Target, a bacterial HTH arsR-type domain-containing protein (possibly one domain of it): MGESSIFKVLSDPQRRDILVMLREGRMSAGEIAEKLGVSPPALSYHLRLLKGAELVTEYKEKNFVYYELNTSVLQELILWVEQFGGRKA

Starting antibody Fv, VH then VL: VH: QVQLVQSGAEVQKPGASVKVSCKASGYTFTTILINWVRQATGQGLEWMGWMIPNSGKTGYAQKFQGRVTLTRNTSISTAYMELTSLRSEDTAVYYCATFRHSVFTSRTYEAYWGQGTLVTVSS VL: DIQLTQSPSSLSASVGDSVTITCRASQGNGKETAWYQQRPGKVPEVLIYAGSKLQSGVPSRFSGSGSGTDFTLTISSLQPEDVATYYCQKQYLFGVTFGQGTRLEIK

Co-folded model of the target and the binder:
Amino acid sequence: MGESSIFKVLSDPQRRDILVMLREGRMSAGEIAEKLGVSPPALSYHLRLLKGAELVTEYKEKNFVYYELNTSVLQELILWVEQFGGRKA
Amino acid sequence: QVQLVQSGAEVQKPGASVKVSCKASGYTFTTILINWVRQATGQGLEWMGWMIPNSGKTGYAQKFQGRVTLTRNTSISTAYMELTSLRSEDTAVYYCATFRHSVFTSRTYEAYWGQGTLVTVSS
Amino acid sequence: DIQLTQSPSSLSASVGDSVTITCRASQGNGKETAWYQQRPGKVPEVLIYAGSKLQSGVPSRFSGSGSGTDFTLTISSLQPEDVATYYCQKQYLFGVTFGQGTRLEIK
């Protein structure tokens, strides 16, 4: 019940950092781990939660596993926030 | 039920401009991004741009940058697409549409299309 | 911008056949894609979203899959009403792009 909450997943600063890293394009798990400075098991945990909330998508290409932002989910989040900044409904 | 109702067919000469309207009902107009897509007869779908009704922010496909302007009037729940410097190859059906993958509330996909507006550019 | 290339551009098949249409994106993955059916004279309608999720009301003979930059629409047990043009779509943060379309005819 609570595990699918996008807001719960976003509450962790390392998971938010991963999303910011991905803004420029896809990254392999190894690239993310190096830049974030965390162990492979710690990163694997974060990536599983991000995937479960559909904030990232995972795919294999050749011998690497890549991660990429899920732009549909991010669009929904941005449009939800926009409701609070608009002039009127 | 969600409806997008577009203005009627237009005939224009090369060099003129056209403005197509898209009136939304059945949802809160300011909460869903509006897209414009065109389709020449017997051809594929061609995305033109997006507009956020609440803020009026827009983004345009590179092909149309400088010629297309997307606007809205939120008080009547209506979006507009204006295309300038018309050419014969701009002859097409123009659609307004929504493409929304909802995750927060319903985990659904919603795609609604207006009925289309034929714009004919003839010399 | 992401470009989508569909293959084939047209195909002809018999009732009962299984057909596959492919879409290659210049970057990204199949999970941010949708498949649309446009019957002659009609507006496009979504069949598959998020790469592989079947839209409500769409027959289960339609399926989608994808890996890396390649993704597919499969129509099993083709029916006469499946005569249409099929488009793949990739959704950006705010914009979309469409493949050039695949026209399906029944022999």

Residues are numbered sequentially along each chain shown, so these are not standard antibody numbers. The labels here rest on modelled structures and predicted interface scores, not on measured affinities, and whether any of these designs really binds is unknown.

The target belongs to a family of winged-helix proteins, many of which are DNA-binding transcriptional regulators. The modelled site centres on a helix running from target Thr71 to Gln83. It offers greasy side chains (Val73, Leu74, Leu77, Ile78, Leu79, Trp80) beside acidic ones (Glu76, Glu82). Around it lie target Ile6 and Phe7, a loop that includes target Glu24, Gly25 and Arg26, and target Glu54.

In the starting model, VH covers most of the helix. VH Leu33 and Ile52 pack on target Leu79, VH Lys57 forms a salt bridge with target Glu82, and VH Phe104 reaches target Ile6, Leu77 and Trp80. VH Arg107 pairs with target Glu54. VL Leu93 and Phe94 pack on target Gln75 and Ile78, while the first VL loop lies near target Thr57, Tyr59 and Asn70.

### VH isoleucine 32 to tyrosine

This variant carries one swap in CDR-H1, isoleucine 32 to tyrosine. It ranks level with the baseline, which stays in place. VH Ile32 has no steady partner on the target, and Tyr32 only grazes target Leu79. Elsewhere, VH His101 gains a hydrogen bond to target Ser72, while VH Thr31 loses its packing on target Gln83 and VH Ser102 its hydrogen bond to target Glu76. The larger aromatic ring probably adds little because it finds so little surface to cover.

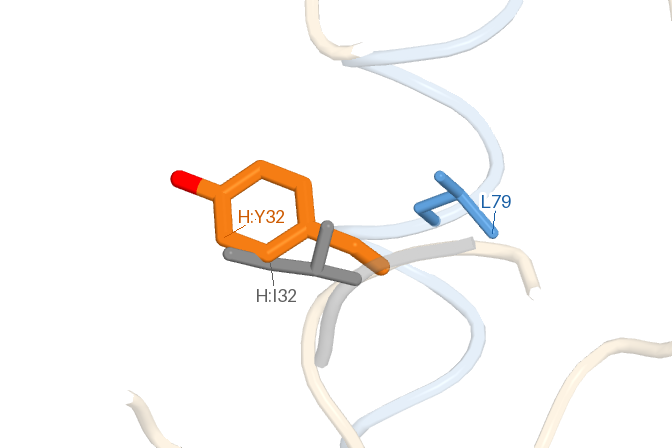
VH isoleucine 32 to tyrosine near target Leu79, with the old side chain gray, the new one orange and the target's residues blue. In every panel, a dashed line is a polar contact in that particular model; some don't hold up in repeat predictions, and the text doesn't count them.

### VH serine 102 to arginine

Here the swap is serine 102 to arginine, in CDR-H3. The variant ranks better than the baseline and replaces it. VH Ser102 hydrogen-bonds to target Glu76; Arg102 makes only slight contact with that residue. VH Ser55 gains a hydrogen bond to target Glu82, VH Arg100 packs on target Leu79, and VH Val103 packs on target Glu76. In exchange, the backbones of VH Val103 and Phe104 lose hydrogen bonds to target Glu76, and VH Thr31 leaves target Gln83. Positive charge near an acidic residue may help, but the contacts do not settle the reason.

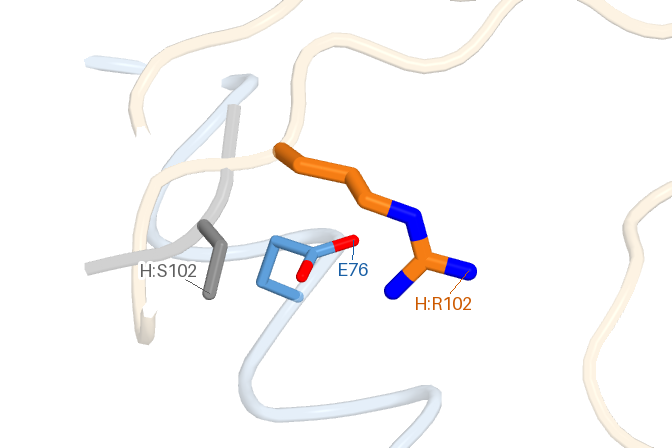
VH serine 102 to arginine beside target Glu76.

### VL asparagine 29 to isoleucine

The swap is asparagine 29 to isoleucine, in CDR-L1. The modelled interaction is about as strong as before, and the baseline is kept. VL Asn29 has only light contact with target Gly25 and Leu69, and Ile29 has equally light contact with target Glu68. The backbones of VH Val103 and Phe104 regain hydrogen bonds to target Glu76, but VH Phe104 no longer packs on target Trp80. With so little contact either way, the change from polar to greasy probably has little to act on.

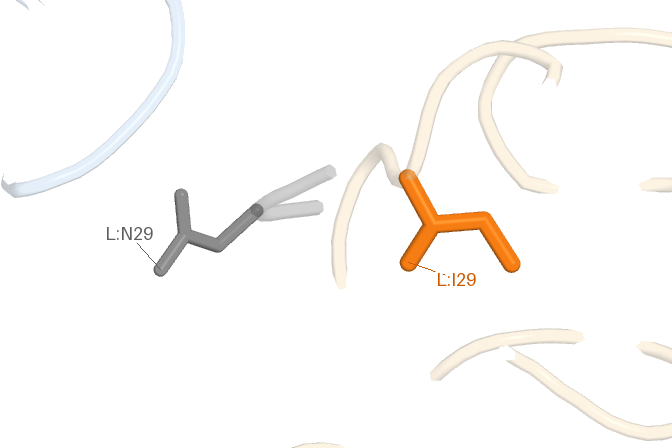
VL asparagine 29 to isoleucine, with the old binder laid onto the new pose and no target residue close enough to be drawn.

### VL asparagine 29 to tyrosine with glutamate 32 to serine

Two CDR-L1 swaps come together: asparagine 29 to tyrosine and glutamate 32 to serine. The pair scores about even with the baseline, which is unchanged. VL Tyr29 touches target Tyr59 and Glu68 only lightly. VL Glu32 hydrogen-bonds to target Ser72, whereas Ser32 merely skims target Asn70, Thr71 and Ser72. VH Phe104 gains packing on target Phe7 and VL Lys53 a salt bridge with target Glu54, while VH Ser55 and Arg100 lose their contacts with target Glu82 and Leu79. These gains and losses may offset one another; the separate effect of each swap is unknown.

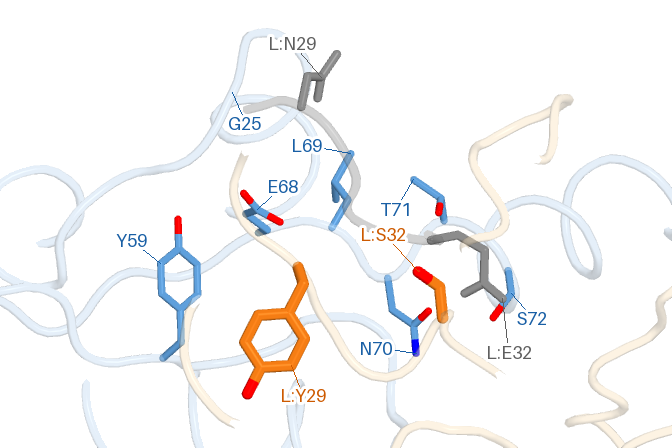
VL asparagine 29 to tyrosine and glutamate 32 to serine, near target Gly25, Tyr59, Glu68, Leu69, Asn70, Thr71 and Ser72.

### VL glycine 28 to glutamate

This variant swaps glycine 28 to glutamate in CDR-L1. It is predicted to bind more tightly than the baseline and takes over that role. VL Gly28 has only slight contact with target Gly25 and Arg26. Glu28 packs on target Arg26, forms a salt bridge with it and hydrogen-bonds to its backbone. VH Leu33 also gains packing on target Leu79, and VH His101 gains a hydrogen bond to target Glu54, though VH Ser55 and Arg100 give up contacts with target Glu82 and Leu79. The likely reason is charge: an acidic side chain meets a basic one.

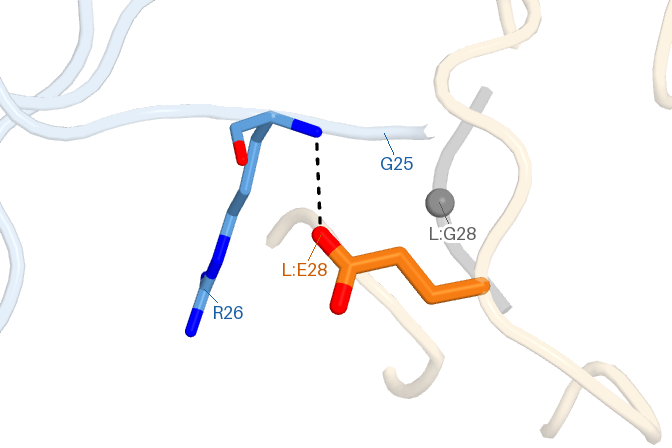
VL glycine 28 to glutamate beside target Gly25 and Arg26.

### VH arginine 100 to valine

The swap is arginine 100 to valine, in CDR-H3. The variant ranks far worse, so the baseline stands. VH Arg100 packs on target Glu76 and forms a salt bridge with it. For Val100 the model gives no dependable placement, so its new contacts cannot be read. Valine is shorter and uncharged and cannot form that salt bridge, which probably contributes to the large drop.

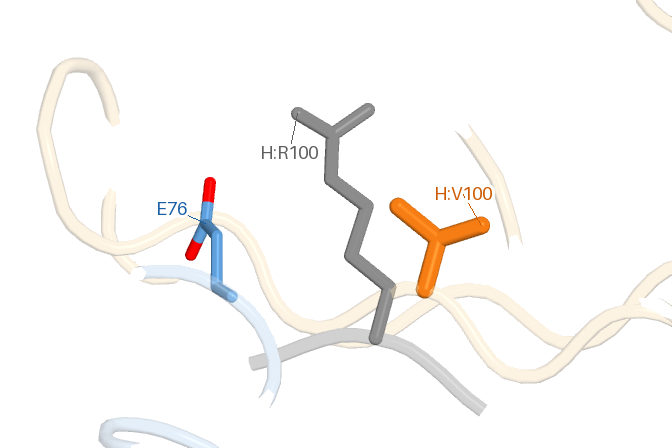
VH arginine 100 to valine beside target Glu76.

### VH lysine 57 to histidine with valine 103 to leucine

Two VH swaps arrive together: lysine 57 to histidine in CDR-H2 and valine 103 to leucine in CDR-H3. The pair scores far below the baseline and is not carried forward. VH Lys57 forms a salt bridge with target Glu82, and VH Val103 packs on target Val73 and Glu76. Neither replacement is placed reliably enough for its contacts to be described. Weaker positive charge opposite target Glu82 may be part of the cause, but nothing here separates the two swaps.

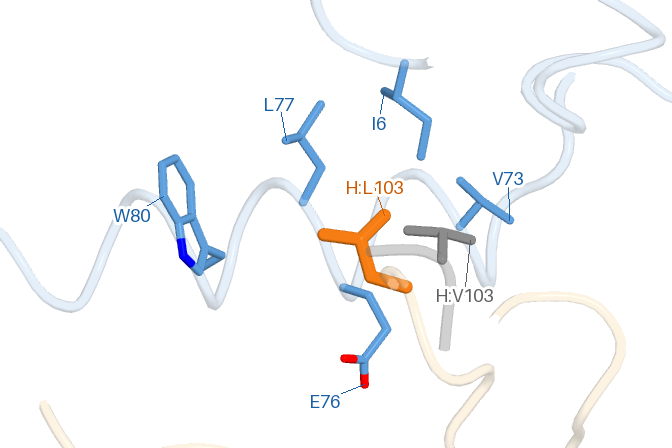
VH valine 103 to leucine near target Ile6, Val73, Glu76, Leu77 and Trp80.

### VL glutamate 32 to proline

Glutamate 32 to proline is the swap, in CDR-L1. The variant ranks about equal to the baseline, which is retained. VL Glu32 packs on target Ser72 and hydrogen-bonds to both its side chain and its backbone. Pro32 has only faint contact with target Leu69, Asn70 and Thr71. VH Ser55 gains a hydrogen bond to target Glu82, which may make up for part of the loss.

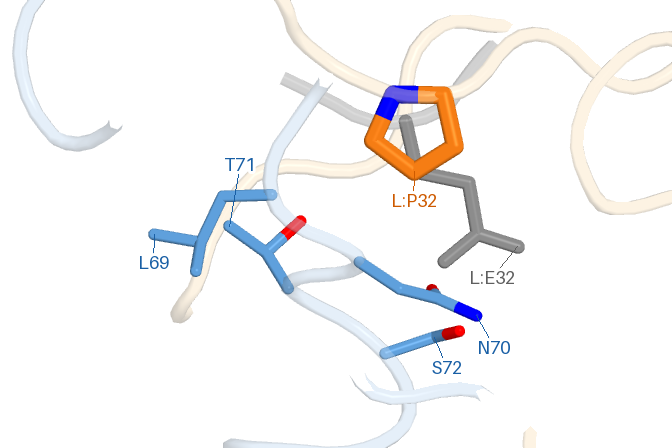
VL glutamate 32 to proline near target Leu69, Asn70, Thr71 and Ser72.

### VH arginine 100 to histidine

This variant swaps arginine 100 to histidine in CDR-H3. It is predicted to bind more weakly, and the baseline remains. VH His100 still packs on target Glu76 but lacks the salt bridge that Arg100 makes. The backbone of VH Val103 gains a hydrogen bond to target Glu76, and VL Phe94 packs on target Gln75; VH Arg107 and VL Gln91 lose packing on target Ala53 and Ser72. Histidine is shorter and usually less charged than arginine, a plausible reason for the lower rank.

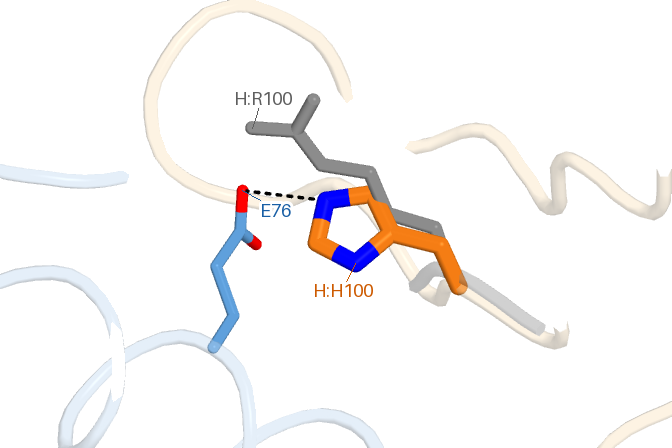
VH arginine 100 to histidine beside target Glu76.

### VL glycine 30 to isoleucine

The swap is glycine 30 to isoleucine, in CDR-L1. The modelled interaction gets far weaker, and the baseline is kept. VL Gly30 sits lightly against target Gly25, Arg26, Glu68 and Leu69. The model cannot place Ile30 with any assurance. Glycine has no side chain, so added bulk at this close spot is the probable problem.

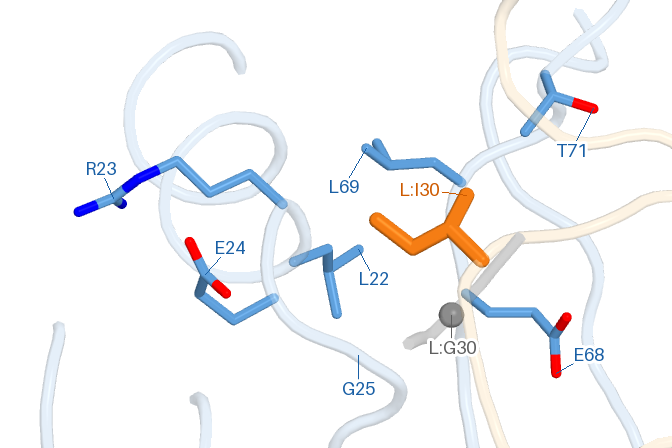
VL glycine 30 to isoleucine near target Leu22, Arg23, Glu24, Gly25, Glu68, Leu69 and Thr71.

### VL lysine 53 to glutamate

Here lysine 53 becomes glutamate, a swap in CDR-L2. The variant ranks worse than the baseline, which does not change. VL Lys53 forms a salt bridge with target Glu54; Glu53 has no lasting contact with the target. VH Arg102 gains a salt bridge with target Glu76, but VH His101 loses its hydrogen bond to target Glu54 and VH Phe104 its packing on target Phe7. Placing negative charge near target Glu54 probably replaces attraction with repulsion.

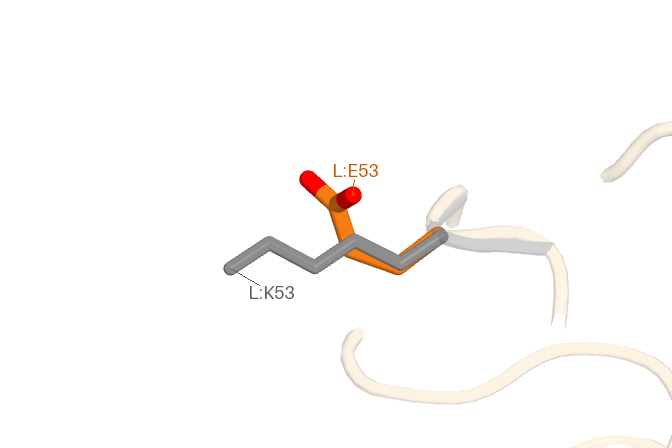
VL lysine 53 to glutamate, with the old binder laid onto the new pose and no target residue close enough to be drawn.

### VL glycine 30 to lysine

Position 30 of CDR-L1 is swapped again, glycine 30 to lysine. The variant scores far below the baseline, which holds. VL Gly30 makes the same light contacts with target Gly25, Arg26, Glu68 and Leu69, and Lys30 has no trustworthy placement. Target Glu68 is acidic, yet a basic side chain does not rescue the position, so size again seems the likelier problem.

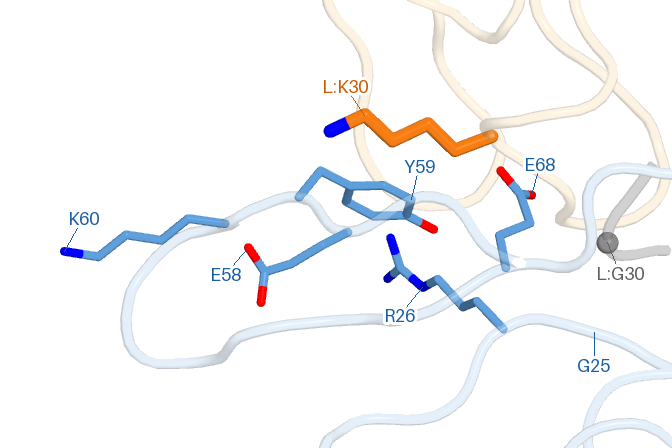
VL glycine 30 to lysine, with the variant laid onto the earlier design's pose near target Gly25, Arg26, Glu58, Tyr59, Lys60 and Glu68.

### VH proline 53 to leucine

The swap is proline 53 to leucine, in CDR-H2. It is predicted to strengthen binding, and this variant becomes the baseline. Neither VH Pro53 nor Leu53 has a steady contact with the target. Nearby, VH Thr31 gains packing on target Leu79 and a hydrogen bond to its backbone, and VH Leu33 packs on target Gln75. VH Asn54 loses its hydrogen bond to the backbone of target Glu82. The benefit may be indirect; the contacts do not show how leucine brings it about.

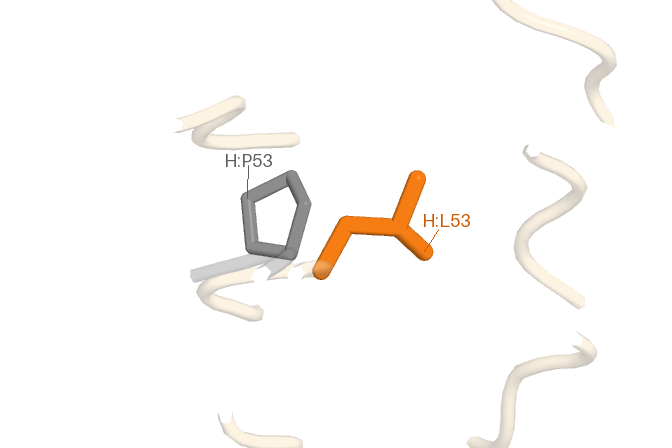
VH proline 53 to leucine, with no target residue close enough to be drawn.

### VH serine 106 to lysine

Serine 106 to lysine is the swap, in CDR-H3. The variant ranks far worse and the baseline stays. Neither side chain has a steady target contact. VH Arg102 gains a salt bridge with target Glu76, but VH His101 loses hydrogen bonds to target Glu54 and Ser72, and VH Arg107 loses one to the backbone of target Gly52. A long, charged side chain may disturb the loop, though the contacts do not prove it.

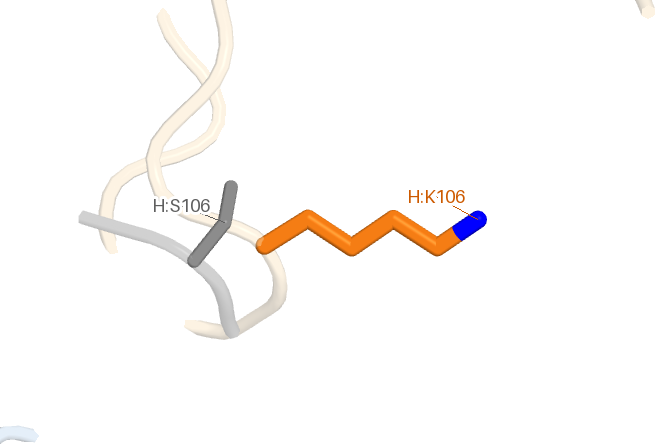
VH serine 106 to lysine, with no target residue close enough to be drawn.

### VH threonine 31 to valine with threonine 108 to serine

Two VH swaps are combined: threonine 31 to valine in CDR-H1 and threonine 108 to serine in CDR-H3. The pair ranks better than the baseline and succeeds it. VH Thr31 packs on target Leu79 and hydrogen-bonds to its backbone; Val31 gives up that bond but packs on target Leu79, Glu82 and Gln83. VH residue 108 has no steady target contact before or after. VH Ile32 gains packing on target Ala89, and VH Asn54 reaches target Gly86 and Arg87. Valine's greasier surface may suit target Leu79, but the gain cannot be assigned to either swap alone.

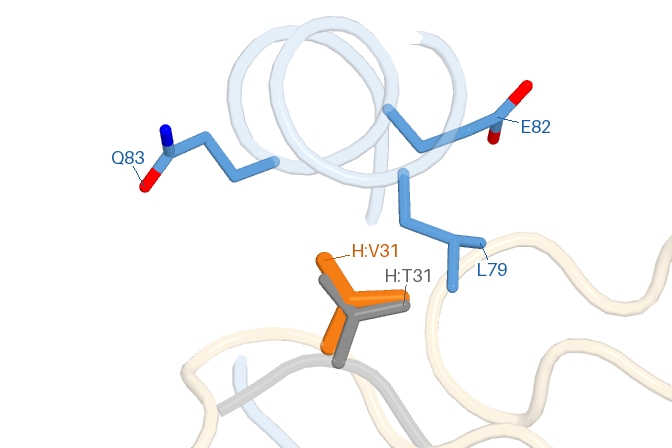
VH threonine 31 to valine near target Leu79, Glu82 and Gln83.

### VH isoleucine 52 to serine

This variant swaps isoleucine 52 to serine in CDR-H2. The modelled interaction becomes far weaker, leaving the baseline as it is. VH Ile52 packs on target Leu79 and Glu82. Ser52 hydrogen-bonds to target Glu82 but no longer packs on target Leu79. VH Ile32 and Leu33 also lose packing on target Ala89 and Gln75. A small polar side chain probably cannot replace the greasy cover over target Leu79.

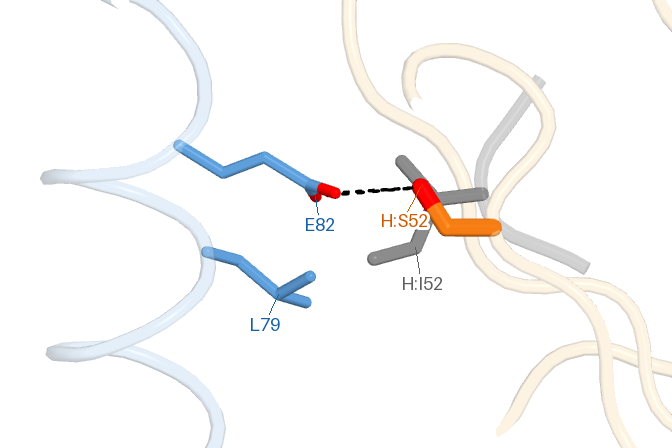
VH isoleucine 52 to serine near target Leu79 and Glu82.

### VL glycine 30 to arginine

In CDR-L1, the swap is glycine 30 to arginine. The variant ranks far worse, and the baseline is not replaced. VL Arg30 has only loose contact with target Glu68, Leu69 and Thr71. VL Glu32 gains packing on target Ser72, but VH Ile32 loses target Ala89 and VH Asn54 loses target Gly86 and the backbone of target Arg87. As with isoleucine and lysine, the shared feature is bulk where glycine has none.

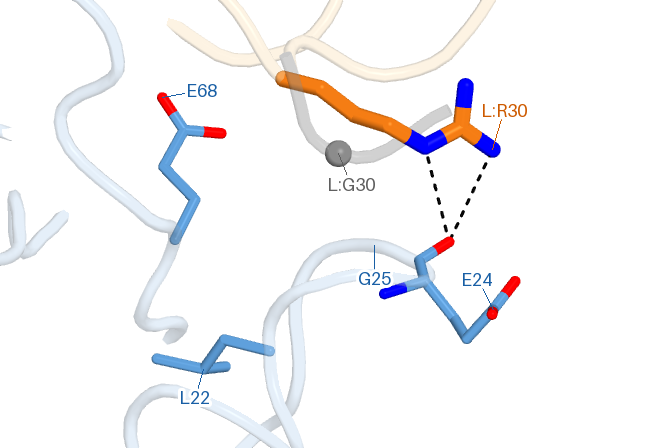
VL glycine 30 to arginine near target Leu22, Glu24, Gly25 and Glu68.

### The final design and what the target wants

The overall best is the variant with VH valine 31 and serine 108, which also keeps VH leucine 53, VH arginine 102 and VL glutamate 28. It ranks far better than the starting design, and its modelled interface is confident.

Final Fv, VH then VL: VH: QVQLVQSGAEVQKPGASVKVSCKASGYTFTVILINWVRQATGQGLEWMGWMILNSGKTGYAQKFQGRVTLTRNTSISTAYMELTSLRSEDTAVYYCATFRHRVFTSRSYEAYWGQGTLVTVSS VL: DIQLTQSPSSLSASVGDSVTITCRASQENGKETAWYQQRPGKVPEVLIYAGSKLQSGVPSRFSGSGSGTDFTLTISSLQPEDVATYYCQKQYLFGVTFGQGTRLEIK

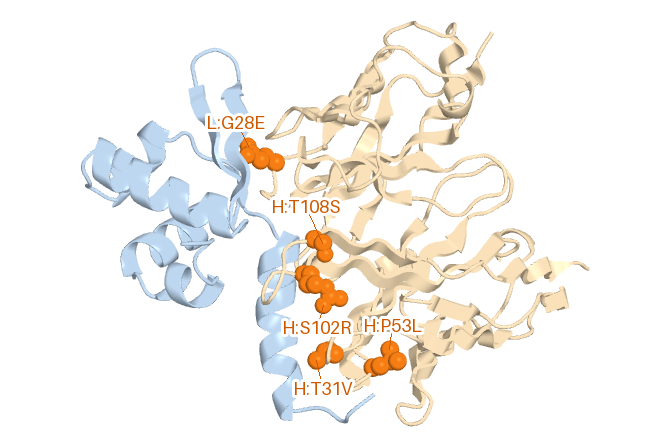
The whole final complex, with the target pale blue, the binder pale orange and the side chains that differ from the start shown as orange spheres.

The predictions favor a greasy VH surface over target Leu79. Isoleucine at VH 52 is the best supported part of it, since serine there ranks far worse. Leucine at VH 33 makes similar contact but is never varied, and valine at VH 31 looks suitable, although it is tested only alongside a second swap. VH Phe104, also untested, fills the greasy area around target Ile6, Phe7, Leu77 and Trp80.

Charge should complement the target's. Arginine at VH 100 suits target Glu76: histidine ranks worse and valine far worse. Lysine at VL 53 suits target Glu54, and glutamate there ranks worse. Lysine at VH 57 pairs with target Glu82, but its importance is less certain because it is changed only together with VH Val103. Glutamate at VL 28 suits the area around target Arg26; in the final model it packs there and hydrogen-bonds to the backbone, though it also lies near the like-charged target Glu68.

VL 30 is best left as glycine, as isoleucine, lysine and arginine all rank far worse. Lysine at VH 106 is also best avoided. VL 29 and 32 appear more tolerant: the swaps tried there leave the ranking about level, even when hydrogen bonds from VL Glu32 disappear. Finally, VH 53 and 102 show that a swap can rank better without strong new contacts of its own, so a contact list is a guide to these predictions and not a full explanation.